The nanobody covers a mostly helical surface on a response regulator from a Bacteroidota bacterium, where exposed methionines and an isoleucine lie beside acidic side chains.

Target sequence: MKIMIVDDNAGMREMIRDIACRTSDEVVECSDGGTAVTEFGRFRPDTVLMDIEMKGMDGFTAAGHITNIDPAARIIFVTSHNTSAFRTKAKLLHVTGFVCKDRLSDLLTLLERTPSSTPSSEEERS

Starting nanobody: QVQLQESGGGLVQAGGSLRLSCAASGNILSLGTNGWYRQAPGKEREFVAAISRRGSTLYADSVKGRFTISRDNAKNTVYLQMNSLKPEDTAVYYCASIRLGYWGQGTQVTVSS

In silico complex, binder last:
């Protein structure tokens, strides 16, 4: 799978990669939303794991640009804060999913990589 | 087939400290990111702390500044140092390999007021 990880914190990108990515994956990391939009066109990831709160271009703006490039882009927001405002904006952008950083194991479910769990009924059928 | 076993739980007064250990039956670095989770009676299991293969850490807001996750690779053991314990920290604490979905049996921590 081709995976793009976008977060301005290097330690957080490393933990997301360590949890969600396999050795067979091709992975690109970006530290900001603007770079993520540029690299999306070049890399064409199967999934984008996107932080929301970043300096410069935030994750919602970056997701909007990426969706304009490719309306079928799979974007999963990965954020420190699970607010109703953030969830509402994510639904309006029709992103694939929304994960809180204190529940990073949910990335495995959304990527269909959980080794022993019952499959989620909502996102796996997209 | 790797097994995880927690130890170090018990009864402690509020303000006290405990150190939990999670021993792995195999190479702990092969498990990827290790985490601690807890479950209080009648509540969902919640995240406490995680440590990646390269040592990056993440904490739940409710334990930041009080709890510290660490790892001893030579002993194949992950630790959770819990300081300034509160009655709200009372739960069964589970060690996990987040990536591989392996879980320990849990250890009870009870904090009395």
């Amino acid at each position: 799978m081709k995976i793009m990880i976008v977060d301005d914190n290097a330690g957080m990108r490393e933990m997301i990669r360590d949890i969600a990515c396999r050795t067979s994956d091709e992975v690109v990391e970006c530290s900001d939303g603007g770079t993520a939009v540029t690299e999306f066109g070049r890399f064409r990831p199967d999934t984008v794991l996107m932080d929301i709160e970043m300096k410069g271009m935030d994750g919602f703006t970056a997701a909007g640009h990426i969706t304009n490039i490719d309306p079928a882009a799979r974007i999963i927001f990965v954020t420190s804060h699970n607010t109703s405002a953030f969830r509402t904006k994510a639904k309006l952008l029709h992103v694939t999913g929304f994960v809180c950083k204190d529940r990073l194991s949910d990335l495995l479910t959304l990527l269909e990589r959980t080794p022993s769990s019952t499959p989620s009924s909502e996102e796996e059928r997209s | 087939q790797v097994q995880l076993q927690e130890s170090g739980g018990g009864l402690v007064q509020a303000g006290g400290s405990l150190r939990l250990s999670c021993a792995a039956s195999g190479n702990i670095l092969s498990l990827g990111t290790n985490g601690w989770y807890r479950q209080a009676p009648g509540k969902e299991r919640e995240f406490v702390a995680a440590i990646s293969r390269r040592g990056s850490t993440l904490y739940a807001d409710s334990v930041k500044g009080r709890f510290t996750i660490s790892r001893d690779n030579a002993k194949n053991t992950v630790y959770l140092q819990m300081n300034s314990l509160k009655p709200e920290d009372t739960a069964v604490y589970y060690c996990a390999s987040i990536r591989l979905g392996y879980w320990g049996q849990g250890t009870q921590v009870t904090v009395s007021s």

All structures and outcomes here are computed predictions, not measurements. Residues are numbered sequentially along each chain, not by an antibody scheme. The starting nanobody serves as the first working design.

## Ser52→Leu and Arg99→Phe

Weaker or stronger: the binder with Ser52→Leu and Arg99→Phe? In CDR2, Ser52 hydrogen-bonds to target Glu14 and rests against Met15. In CDR3, Arg99 bonds to the backbone of target Cys21.

Far weaker, by prediction. No reliable binding arrangement emerges. Both swaps remove hydrogen-bonding groups, but this design cannot separate their effects.

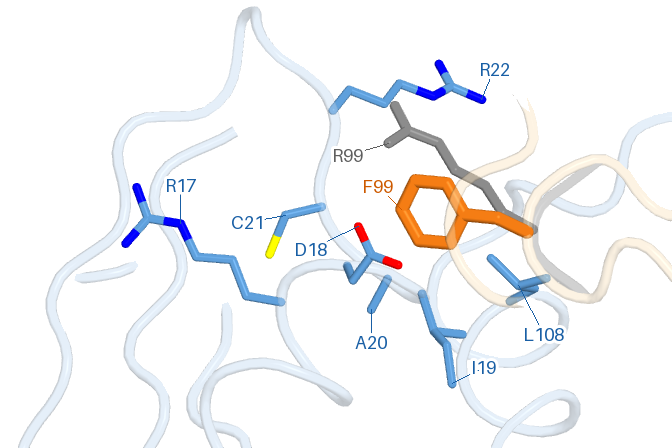
Arg99→Phe is overlaid on the earlier pose, with the old side chain gray, the new one orange and target residues, including Cys21 and Arg22, blue. Throughout, dashed lines are the polar contacts of just the one model drawn; some don't hold up in repeat predictions, and the text doesn't count them.

## Thr33→Gln

Does the binder bind better with Thr33→Gln? This CDR1 threonine touches target Met15 and Ile19, and hydrogen-bonds to Asp18 through both backbone and side chain.

No, it is predicted to bind far worse. Its placement becomes uncertain, perhaps because glutamine, although polar, is too long for the space.

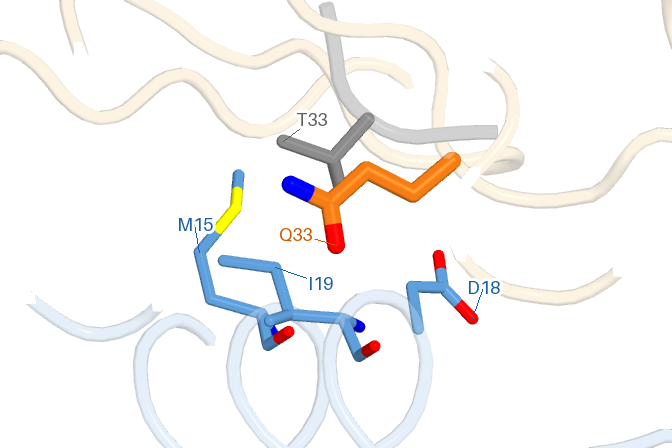
Thr33→Gln appears beside target Met15, Asp18 and Ile19.

## Thr33→Ile

Is Thr33→Ile, at the same contact with target Met15, Asp18 and Ile19, better, worse or the same as the working design?

Much worse in the model, with no dependable pose. Isoleucine keeps threonine's branching but is larger and lacks the hydroxyl that likely anchors it to target Asp18.

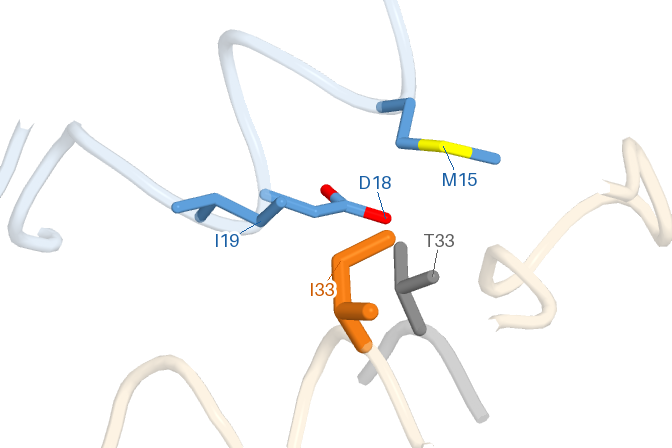
Thr33→Ile is shown with target Met15, Asp18 and Ile19.

## Ser52→His

Suppose Ser52→His replaces the serine that meets target Glu14 and Met15. Would that be an upgrade?

No, a large predicted downgrade. The binder finds no convincing position. Histidine can form hydrogen bonds, but its ring probably crowds the target helix.

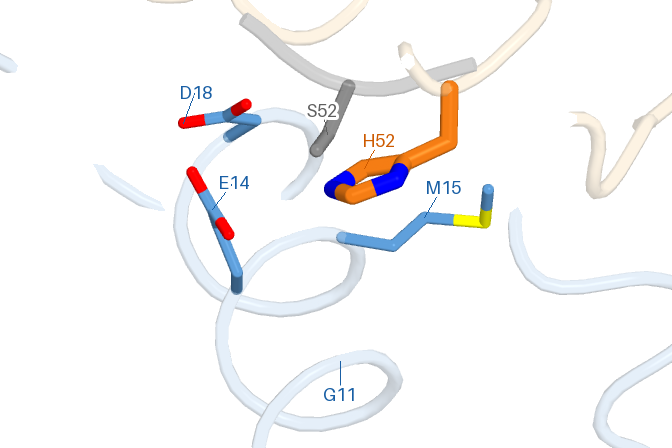
Ser52→His sits near target Gly11, Glu14, Met15 and Asp18.

## Ser52→Leu

Does Ser52→Leu alone help or hurt, where serine bonds to target Glu14 and touches Met15?

It hurts predicted binding badly, leaving the pose unresolved. This swap is therefore damaging even without Arg99→Phe, likely because it adds bulk and removes the hydroxyl.

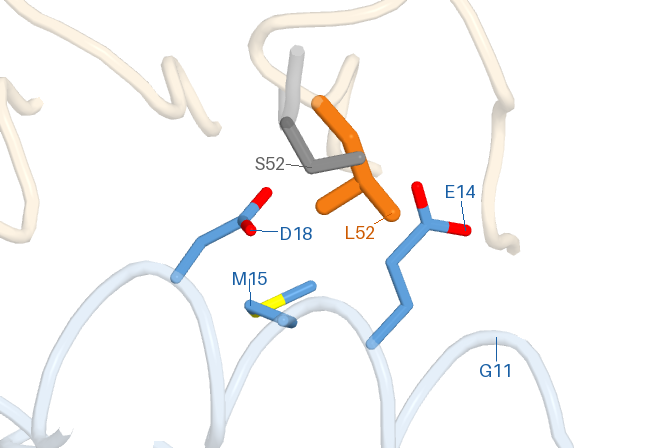
Ser52→Leu is drawn with target Gly11, Glu14, Met15 and Asp18.

## Leu100→Ser

Weaker or stronger: the binder with Leu100→Ser, at a CDR3 residue that only grazes target Pro115?

Neither, as predicted binding stays about the same. Serine also grazes that proline, while binder Leu58 loses its contact with target Met15. Position 100 seems to contribute little here, and the working design keeps leucine.

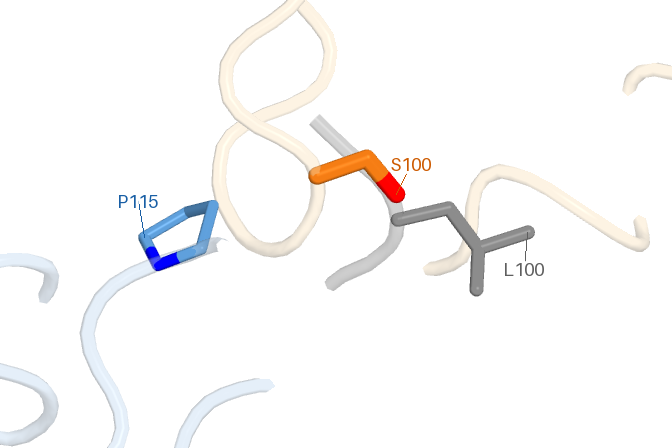
Leu100→Ser appears near target Pro115.

## Gly32→Arg and Leu58→Tyr

Does the binder bind better with Gly32→Arg and Leu58→Tyr? Gly32 in CDR1 just brushes target Asp18, and Leu58 in CDR2 lies against target Met12 and Met15.

Yes, predicted binding improves, and both swaps enter the working design. Arg32 forms a salt bridge with target Asp18 and a hydrogen bond to its backbone. Tyr58 retains both methionine contacts and reaches target Lys101. Binder Arg99 also gains a bond to the backbone of target Ile19. Charge pairing and broader aromatic packing may both help, but neither swap is tested alone.

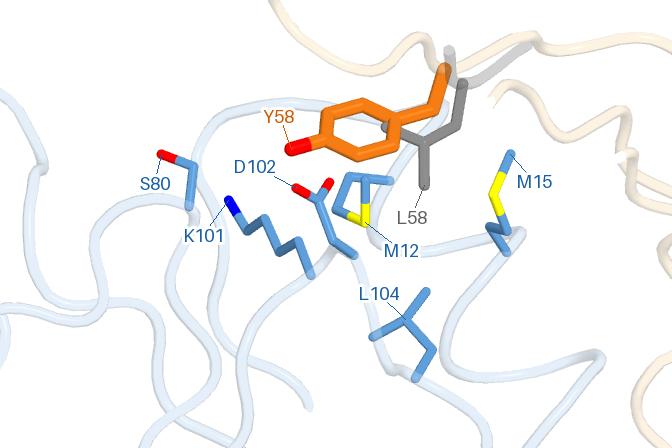
Leu58→Tyr is shown among target residues including Met12, Met15 and Lys101.

## Ser52→Phe and Ile98→Val

Is the design with Ser52→Phe and Ile98→Val better, worse or the same as the working design? Ser52 contacts target Glu14 and Met15, while Ile98 in CDR3 leans on target Ile19 and Ser105.

Far worse, as computed, with no trustworthy placement. The bulky ring is the likelier cause, given the other swaps at position 52, though the shorter valine could also lose packing.

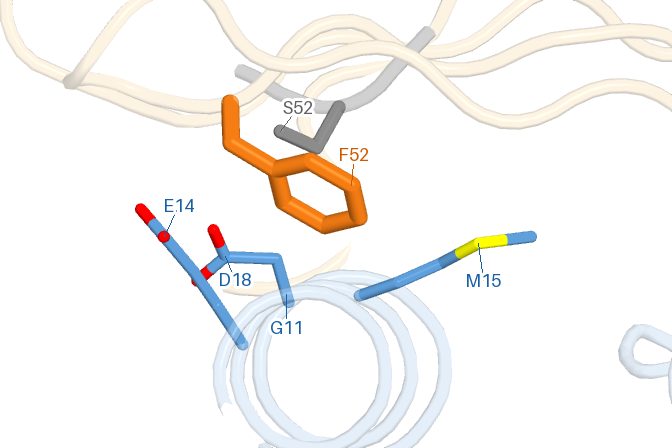
Ser52→Phe lies beside target Gly11, Glu14, Met15 and Asp18.

## Tyr102→Val

Suppose Tyr102→Val replaces the CDR3 tyrosine that touches target Ser117 and Pro119 and bonds to that serine's backbone. Would that be an upgrade?

Yes, a predicted upgrade, and it is carried forward. Val102 makes no steady target contact, but binder Arg99 gains packing against target Asp18 and Arg22 and a backbone-to-backbone bond with Ser116. Binder Thr33 loses its packing with target Ile19, and binder Ser56 and Arg99 lose bonds to target Glu14 and Ile19, respectively. Removing the ring may let CDR3 settle differently, although these mixed changes do not clearly explain the gain.

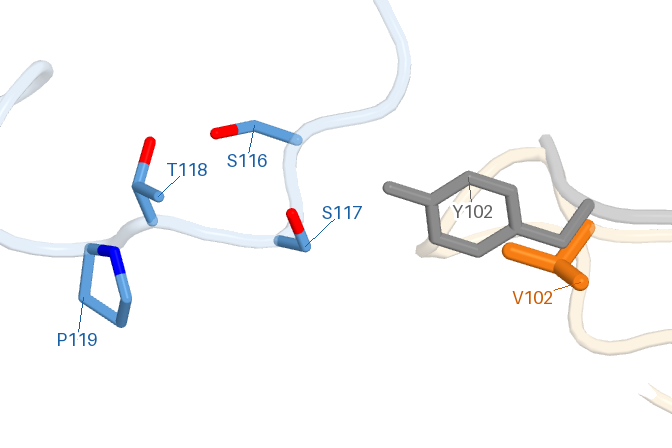
Tyr102→Val appears with target Ser116, Ser117, Thr118 and Pro119.

## Ser52→Trp and Arg99→Ser

Do Ser52→Trp and Arg99→Ser help or hurt? Ser52 still meets target Glu14 and Met15. Arg99 touches target Asp18, Ile19 and the like-charged Arg22, and bonds to the backbones of Asp18 and Ser116.

They hurt greatly in the prediction, and no clear pose remains. Tryptophan probably overfills position 52, but the loss of arginine's reach may also matter.

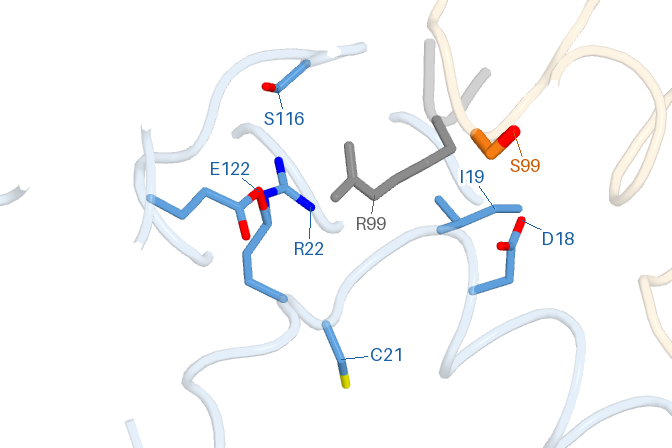
Arg99→Ser is overlaid on the earlier pose, near target Asp18, Ile19, Arg22 and Ser116.

## Ser56→Asn

Weaker or stronger: the binder with Ser56→Asn, where the CDR2 serine nestles against target Gly11?

Weaker, by prediction. Asparagine keeps that contact and adds a hydrogen bond to target Glu14, so the contacts do not explain the decline. An extra bond need not be a net gain, since polar groups give up water to form it.

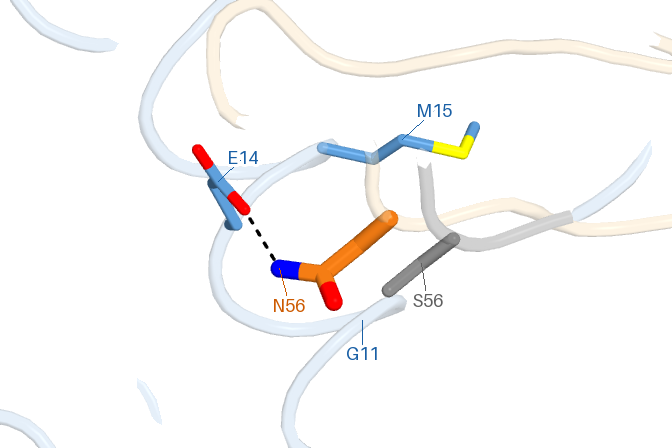
Ser56→Asn is drawn beside target Gly11, Glu14 and Met15.

## Thr33→Lys

Does the binder bind better with Thr33→Lys? The threonine now touches target Met15 and retains its bonds to Asp18.

No, modelled binding is far worse, and the pose is uncertain. Lysine's charge could complement the aspartate, but like glutamine and isoleucine, it probably cannot reproduce threonine's compact, hydrogen-bonded fit.

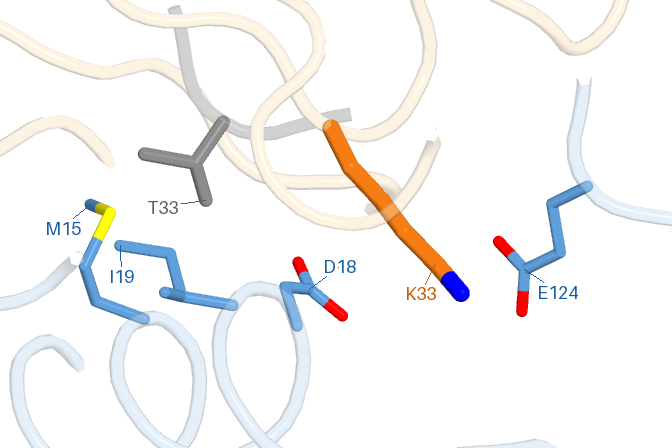
Thr33→Lys is shown with target Met15, Asp18, Ile19 and Glu124.

## Ser56→Gly

Is Ser56→Gly, at the serine touching target Gly11, better, worse or the same as the working design?

Worse, as modelled. Glycine only skims target Gly11, Glu14 and Met15. With asparagine also disfavored, serine's intermediate size may suit this spot.

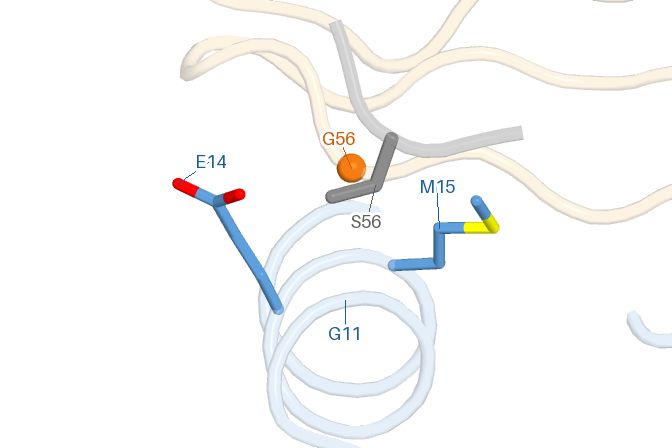
Ser56→Gly appears near target Gly11, Glu14 and Met15.

## Val102→Leu

Suppose Val102→Leu lengthens a binder side chain that has no steady target contact. Would that be an upgrade?

Yes, a computed upgrade, and it joins the working design. Leucine makes no steady contact either, but the pose shifts. Binder Arg32 trades its salt bridge with target Asp18 for packing against it and hydrogen bonds to the backbones of Asp18 and Cys21. Target Glu14 loses packing from binder Ser52 and a bond from the backbone of binder Arg54. The benefit is probably indirect, arising from how the binder sits.

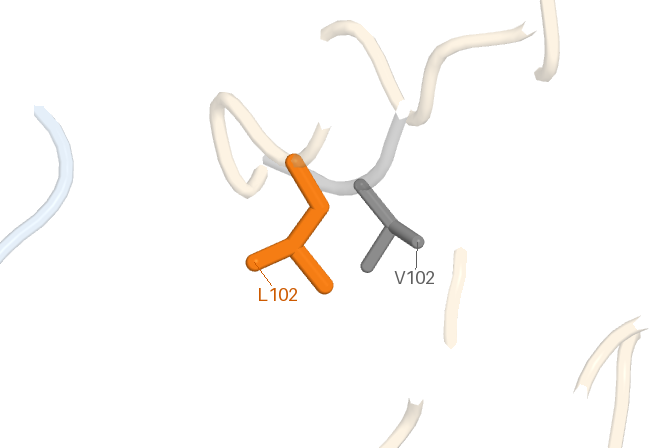
Val102→Leu is shown with no target residue close enough to draw.

## Arg53→Lys and Thr57→Val

Do Arg53→Lys and Thr57→Val, both in CDR2, help or hurt? Arg53 holds target Asp18 through a salt bridge, packing and a bond from its own backbone. Thr57 scarcely reaches target Met15.

They hurt predicted binding severely. The pose shifts, Lys53 merely brushes target Glu14, and Val57 remains marginal. Binder Arg32 loses its bonds to the target backbone, and new salt bridges from binder Arg32 to target Glu123 and binder Arg54 to target Glu14 do not compensate. Losing arginine's hold on Asp18 is a plausible cause, though the swaps are not separated.

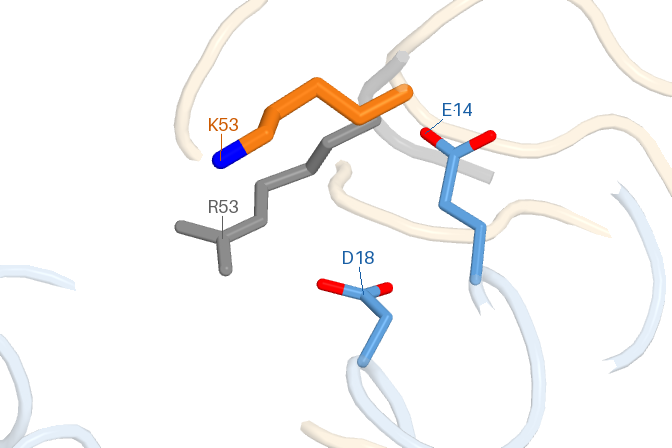
Arg53→Lys is drawn with target Glu14 and Asp18.

## Ile51→Ser

Weaker or stronger: the binder with Ile51→Ser, at a CDR2 residue that lightly touches target Met15?

Much weaker, by prediction. Serine keeps that faint contact, but binder Arg32 loses its bonds to the target backbone and binder Ser52 moves its packing from target Asp18 to Glu14. Binder Arg54 and Arg99 gain hydrogen bonds without offsetting the decline. Isoleucine may support CDR2 from within the nanobody.

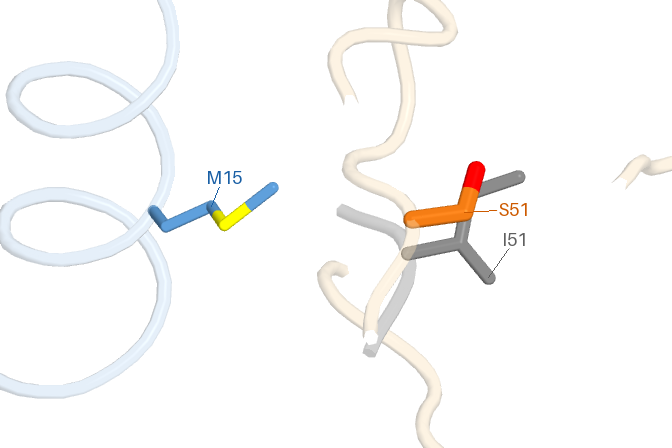
Ile51→Ser appears beside target Met15.

## What does this target want from a binder?

The best design carries Gly32→Arg, Leu58→Tyr and Tyr102→Leu, reached by way of valine, and is predicted to bind far better than the start.

Final nanobody: QVQLQESGGGLVQAGGSLRLSCAASGNILSLRTNGWYRQAPGKEREFVAAISRRGSTYYADSVKGRFTISRDNAKNTVYLQMNSLKPEDTAVYYCASIRLGLWGQGTQVTVSS

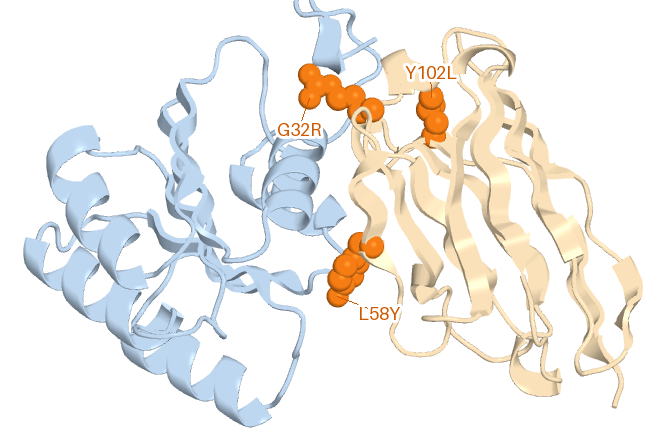
The final complex shows the target in pale blue and the binder in pale orange, with side chains that differ from the start as orange spheres.

The predictions favor a close fit to the target helix bearing Glu14, Met15 and Asp18. Small hydroxyl side chains suit binder positions 33, 52 and 56, where they bond to the acidic residues, while binder Arg32 and Arg53 converge on target Asp18. Nonpolar surfaces cover the neighboring patch: binder Ala50 and Tyr58 meet target Met15, and binder Ile98 meets target Ile19. Binder Arg99 reaches the target backbone nearby. At binder position 102, leucine is favored over valine, and valine over tyrosine, even though only tyrosine makes steady contact.

The predictions argue against enlarging binder Thr33 or Ser52, resizing Ser56, or making Ile51 small and polar. Replacing binder Arg53 also looks risky, although that evidence comes from a paired swap.